The surface covered by this 63-residue minibinder lies on an FBD domain-containing protein from Papaver. It combines a hydrophobic patch, formed by helices and bordered by lysines, with the exposed edge of a β-strand.

Target sequence: MFTEESVQVDVIPKFVEKLSNVNLLKLLDFVFEKLELAGVLCTRFPTFNLITLEVSFIKTQLVKPLFTFLQFSPNLESLVFNGVCRDKVNDEALTLDGVPRCLLMHLKSIKFRYYNGQLKELDLVQLFLQNARVLQTVIIEISSDHFVNSDKKKHTAEDVEDFNKKIMEQLLKYKWASADCAIKLCSF

Starting binder: SADAFIDELFELLVDFVEEALAGSDDELDLEDKRIVRENRGVKSTAERREVLRRLGIVVELPN

Predicted complex (target, then binder):
């Protein structure tokens, strides 16, 4: 039982229904967190008309709620992550209960901004590559903070090349659901 | 209208923040509560859109 009973339930469904009619939505992860706490994510969501979803993602434990939300966004074509933060207390592997329809039919583009090379970031990229059958492009924008050093010019060029090579080696270990998907690694 | 949509979304978000975060002392939640407290009285759609943006919500409606 949730201690914020009737008010939280009323606000959450109205808020969610209002959002269901937009084509592009950018959210902080607190919406998924509060919906998970309220226990309404799986039973009361309308079908969303989203084409583009951008999530300012902070905590990795919210990835499962995100995938539940994707099941309610069947027409989604583009997904952007503005950061993925490793949660040191959450060791759970990333798994899917079922592949959302948008991954099977419509999701063509994913962008990972502020990529730092954390294990959970790589796992998330691999999860999409293994399940998104029509994916055409994955863009990984590497955080400049990853390459901080006292000799930036010399280290930056070689460090970027080595980092990109390691990412690609890891991503190529498993078969992709969309064999022709292009991976673009960008450093800013 | 797009203005009516933003105005309604703003009111729902204000209520959501005040009720859903009422017991939280997490620093990010405290900042969201402060933003709402200081801005719940704004009247123009343009100001409300900016408050939504500060709270991490940006939307585009179908043509």
């Amino acid at each position: 039982m949730f201690t914020e009973e009737s008010v939280q339930v009323d606000v959450i469904p109205k808020f969610v229904e209002k959002l269901s009619n937009v084509n592009l939505l950018k959210l902080l992860d607190f919406v998924f967190e509060k919906l998970e706490l309220a226990g309404v994510l799986c039973t009361r969501f309308p079908t969303f008309n989203l084409i583009t979803l951008e999530v300012s993602f902070i905590k990795t434990q919210l990835v499962k709620p995100l995938f539940t939300f994707l099941q309610f966004s069947p027409n989604l074509e583009s997904l952007v992550f503005n950061g993925v933060c490793r949660d040191k207390v959450n060791d759970e592997a990333l798994t899917l209960d079922g592949v959302p329809r948008c991954l099977l039919m419509h999701l063509k583009s994913i962008k990972f901004r502020y990529y730092n090379g954390q294990l959970k970031e790589l796992d998330l990229v691999q999860l999409f590559l293994q399940n998104a059958r029509v994916l055409q492009t994955v863009i990984i924008e590497i955080s400049s903070d990853h390459f901080v050093n006292s000799d930036k010019k010399k280290h930056t060029a070689e460090d970027v090349e080595d980092f990109n090579k390691k990412i690609m080696e890891q991503l190529l270990k498993y078969k992709w659901a969309s064999a022709d998907c292009a991976i673009k690694l960008c450093s800013f | 209208s797009a203005d009516a949509f933003i105005d309604e979304l703003f009111e729902l978000l204000v209520d959501f923040v005040e009720e859903a975060l009422a017991g939280s002392d997490d620093e990010l939640d405290l900042e969201d509560k402060r933003i709402v407290r200081e801005n719940r009285g704004v009247k123009s759609t343009a100001e409300r859109r900016e408050v939504l943006r500060r709270l991490g919500i940006v939307v585009e409606l179908p043509n």

The binder's first helix lay across target F15 and K18, its second helix reached target K34, and its strand paired with the target's edge from L24 to L28. All structures and binding outcomes here were computed, and none was measured. Each trial altered the current lead, initially the starting binder, and only predicted improvements were carried forward.

The status of G56->V was diminished predicted affinity versus the current lead. This loop glycine had made a backbone hydrogen bond with target L28, just before the binder's strand. The valine variant could not be placed reliably, so crowding or backbone strain from the branched side chain remained only a possible explanation.

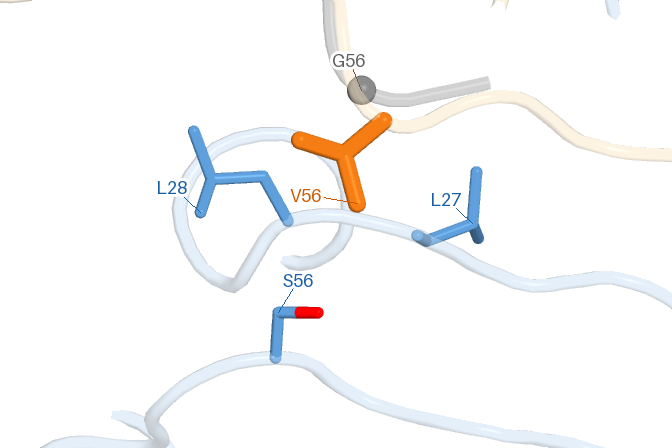
G56->V beside target L27, L28 and S56, with the old residue gray, the new one orange and the target's residues blue. Each close-up shows one of several predicted models, with close polar atoms joined by dashes; some don't hold up in repeat predictions, and the text doesn't count them.

Seemingly, the L13->A variant's predicted affinity was far higher, and it became the current lead. Leucine and alanine both touched target F15 from the first helix, so the contacts did not explain the gain. Perhaps the smaller side chain let the helix settle more comfortably.

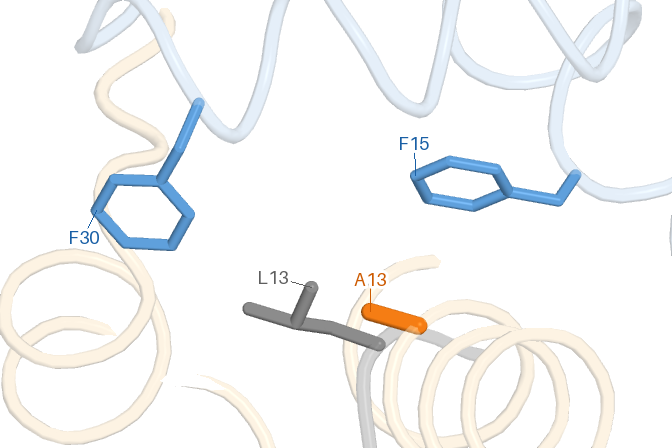
L13->A with target F15 and F30.

The V58->E variant brought no real gain or loss in predicted binding. Either residue at this strand position lay against target K26 and hydrogen-bonded to its backbone, suggesting that the pairing mattered more than the side chain.

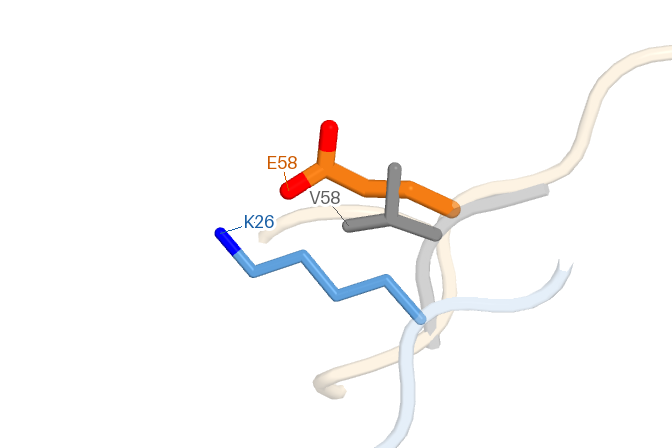
V58->E beside target K26.

Introducing E8->I lowered predicted binding sharply. On the first helix, glutamate had formed a salt bridge with target K18. Isoleucine still touched the lysine but could not complement its charge, which probably accounted for the loss.

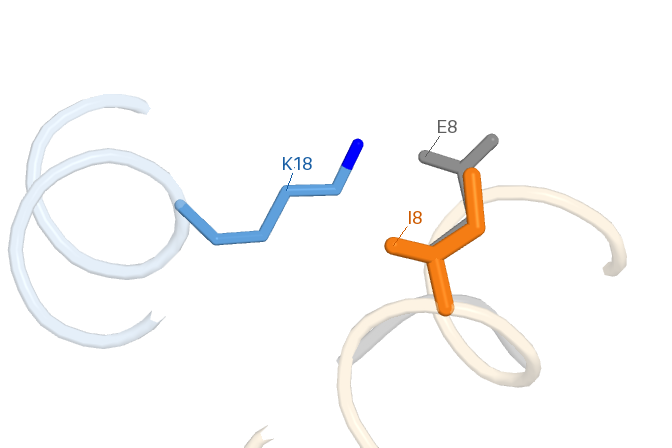
E8->I beside target K18.

E60->L was worth a look because it impaired predicted binding. In the binder's strand, leucine kept the packing and backbone hydrogen bond with target L24 but lost the backbone bond to target N23. That bond was not necessarily the cause, since this end of the strand may simply suit a polar side chain.

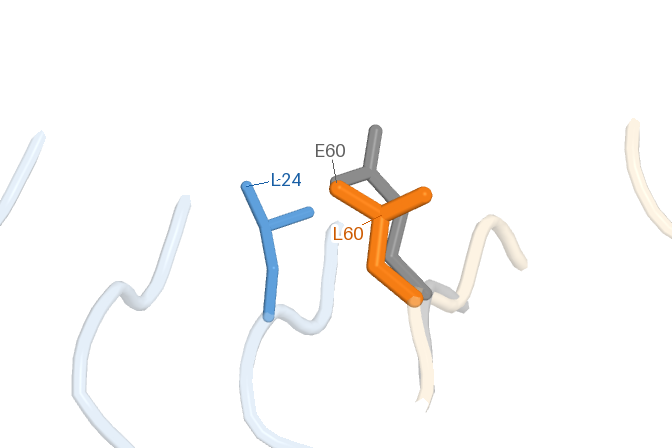
E60->L next to target L24.

For A20->I + D32->I, predicted affinity improved, and both replacements entered the current lead. On the first helix, isoleucine reached target L37 where alanine had made no lasting contact. On the second, binder position 32 gave up a salt bridge with target K34 but stayed against target F30. Extra hydrophobic burial plausibly helped, though neither replacement was tested alone.

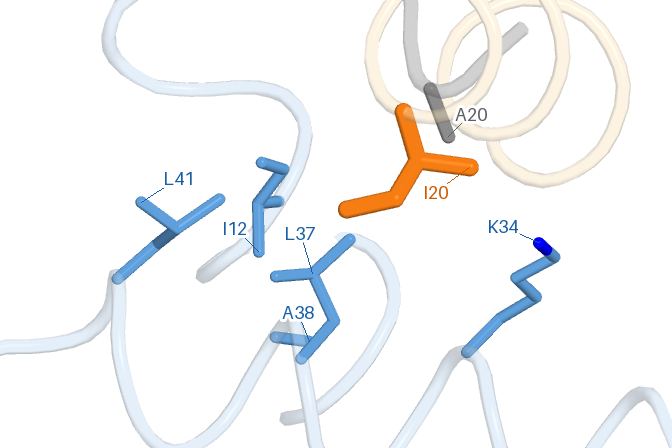
A20->I among target I12, K34, L37, A38 and L41.

The E19->L variant's modelled affinity seemed about the same as the current lead's. Glutamate on the first helix had touched target Q8 and I12, whereas leucine touched only I12. Added hydrophobicity apparently offered little here.

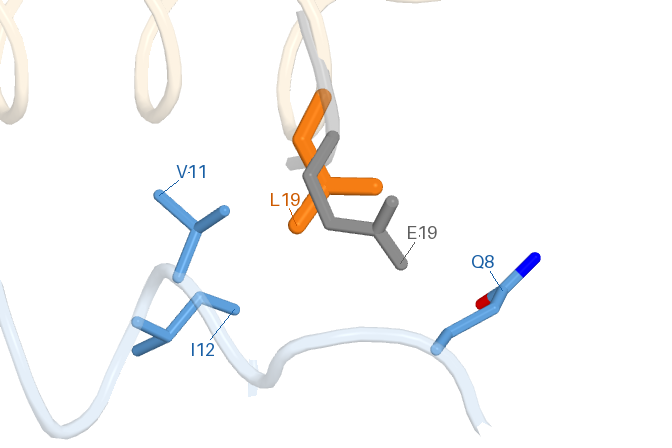
E19->L with target Q8, V11 and I12.

The L12->Y + L55->Y variant was dropped, with far worse predicted binding. Binder Y12 retained leucine's contacts with target K14, F15 and K18, while binder position 55, in the third helix, still only grazed target F30 and V31. Binder E19 lost touch with target Q8. A bulky polar ring may have fitted poorly at the closely packed position 12, but the two effects could not be separated.

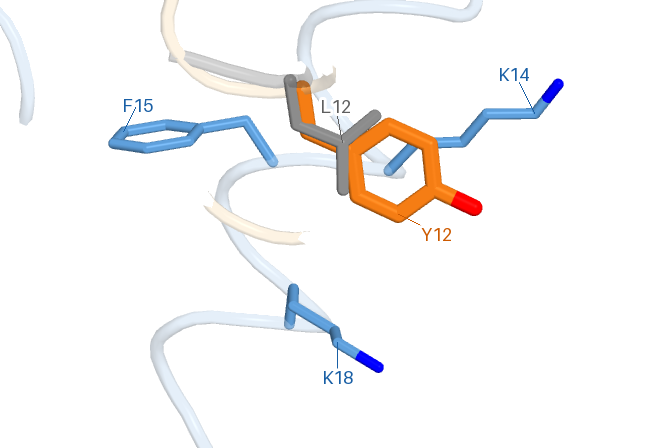
L12->Y against target K14, F15 and K18.

Introducing L12->H reduced predicted binding. Histidine met the same target residues, K14, F15 and K18, which pointed to the quality of the fit. A rigid, polar ring probably matched the phenylalanine and the lysines' hydrocarbon stems less well than an aliphatic chain did.

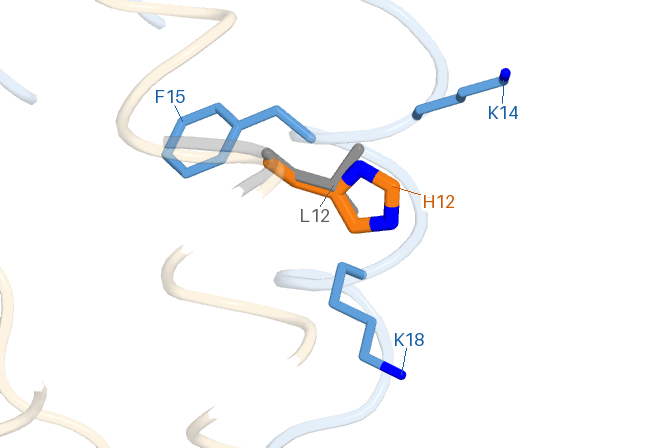
L12->H against target K14, F15 and K18.

V17->Y merited a look because it improved predicted binding, and it joined the current lead. Valine on the first helix had no consistent target contact, while tyrosine brushed target F30, V31 and K34. Binder I20 also gained target L41, although binder E60 and P62 let go of target N23. With such light contact from the ring, the benefit may have come from a shift in how the binder sat.

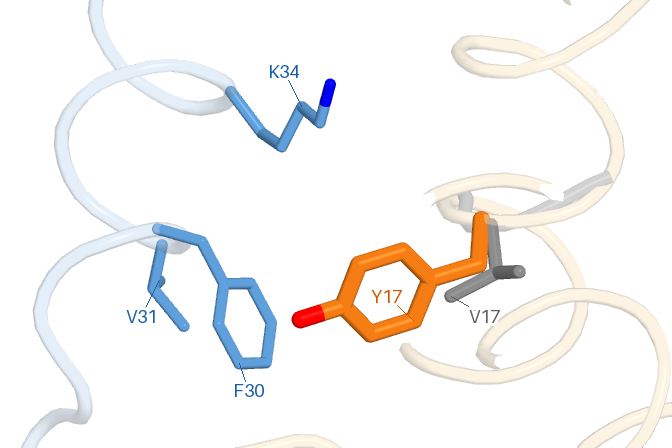
V17->Y near target F30, V31 and K34.

The status of L21->F + L55->F was weaker predicted affinity. Binder position 21, on the first helix, added target F30 to its contact with K34, and position 55 traded its glancing contacts for one with target L28. Meanwhile, binder F16 shifted from target K34 and A38 to V31 and L35. The larger rings may have disturbed existing packing, but neither could be blamed individually.

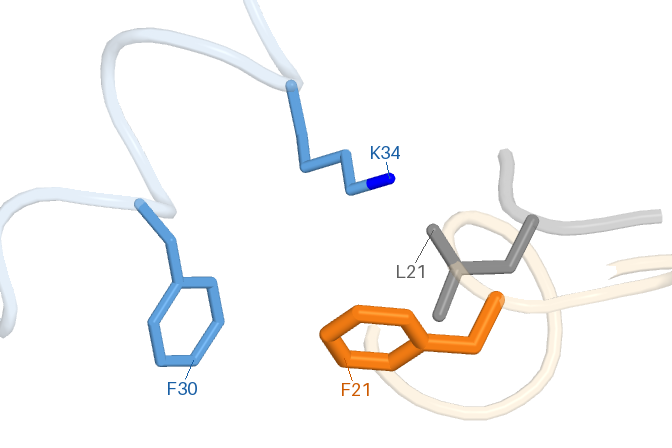
L21->F beside target F30 and K34.

The L12->M + L28->Q variant's computed affinity appeared to match the current lead's. Methionine preserved the contacts with target K14, F15 and K18, and glutamine on the second helix stayed against target F30, though binder E8 lost its packing with target K18. Being flexible and nonpolar, methionine plausibly stood in for leucine better than a ring could.

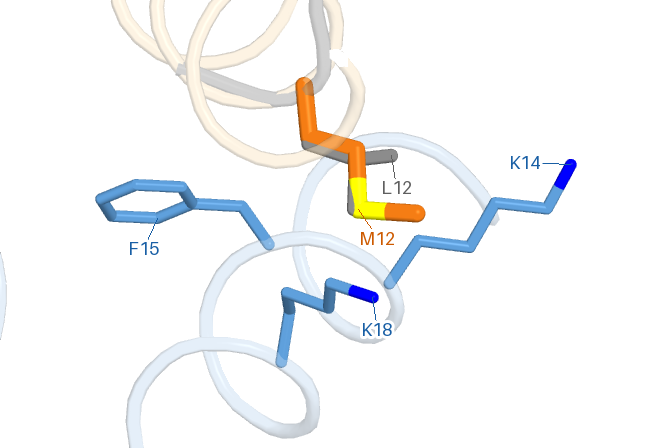
L12->M with target K14, F15 and K18.

The F5->E variant was predicted to bind about as well as the current lead. Early in the first helix, packing against target K18 and V22 gave way to a salt bridge with K18, and binder L9 lost contact with target K18 and L19. The new charge pairing may have offset the lost packing.

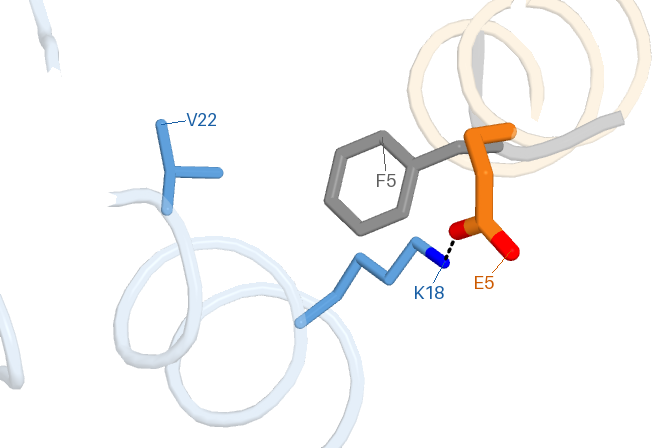
F5->E near target K18 and V22.

Introducing V58->M left predicted binding intact. Like valine and glutamate, methionine rested on target K26 and kept the backbone hydrogen bond, again suggesting a tolerant position.

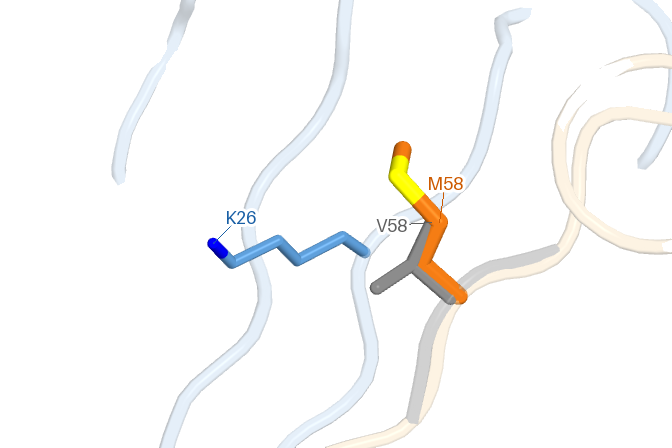
V58->M beside target K26.

D15->V + D29->Q was worth noting because it hardly moved predicted binding. Valine on the first helix kept aspartate's contact with target V11. On the second helix, the salt bridge to target K34 was exchanged for glutamine packing against target F30, while binder F16 and Y17 rearranged their contacts. The bridge was apparently either dispensable or compensated for.

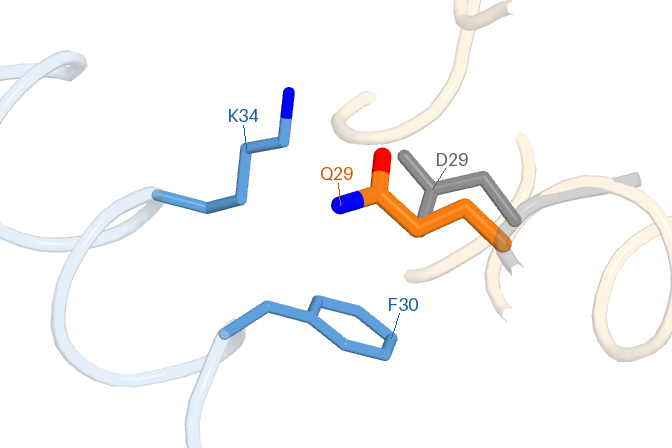
D29->Q near target F30 and K34, with the old binder superimposed on the new pose.

For F16->I, predicted affinity diminished versus the current lead. From the first helix, phenylalanine had spanned target I12 and F15 on one side and K34 and A38 on the other. Isoleucine reached only target V11, I12 and F15. Binder A13 and I20 also lost target F15 and L37, respectively. New contacts around target F30 apparently could not make up for the ring's reach.

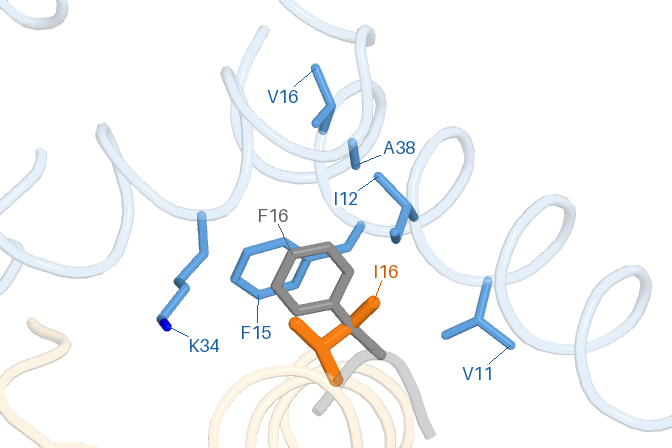
F16->I among target V11, I12, F15, V16, K34 and A38.

Seemingly, the L30->N + V58->E variant's predicted affinity was about unchanged. Binder position 30, in the second helix, had no persistent target contact with either residue. Binder E58 kept the strand contacts and this time added a salt bridge with target K26, without evident benefit to the pair.

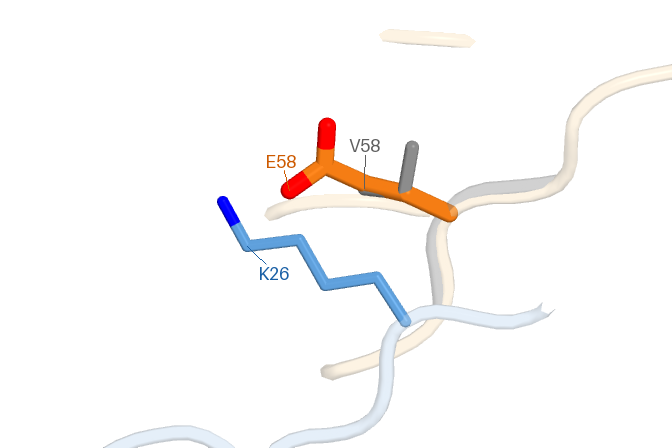
V58->E with target K26.

The best design overall carried L13->A + V17->Y + A20->I + D32->I. It had a confidently modelled interface and was predicted to bind far better than the start.

Final binder: SADAFIDELFELAVDFYEEILAGSDDELDLEIKRIVRENRGVKSTAERREVLRRLGIVVELPN

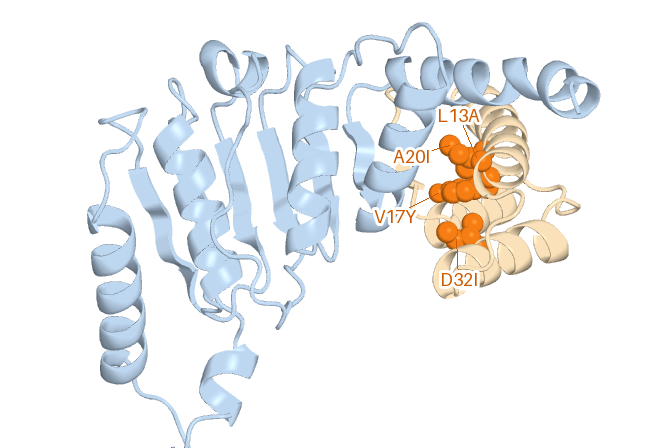
The whole final complex, with the target pale blue, the binder pale orange and side chains that differ from the start as orange spheres.

Against this target, the predictions favor a closely fitted hydrophobic face on the binder's first helix: leucine or perhaps methionine at 12, a small alanine at 13 against target F15, phenylalanine at 16 spanning the target's helices, and tyrosine at 17. They also favor isoleucines at 20 and 32, tested only together, facing target L37 and F30. At the rim, binder position 8 is best kept acidic to pair with target K18. The binder's strand should preserve its backbone pairing, with glycine at 56 and glutamate at 60, while position 58 accepts varied side chains.

The predictions argue against polar rings at binder position 12, extra bulk at 13 or 56, a shorter side chain at 16, hydrophobic replacements at 8 or 60, and phenylalanines at 21 and 55 together.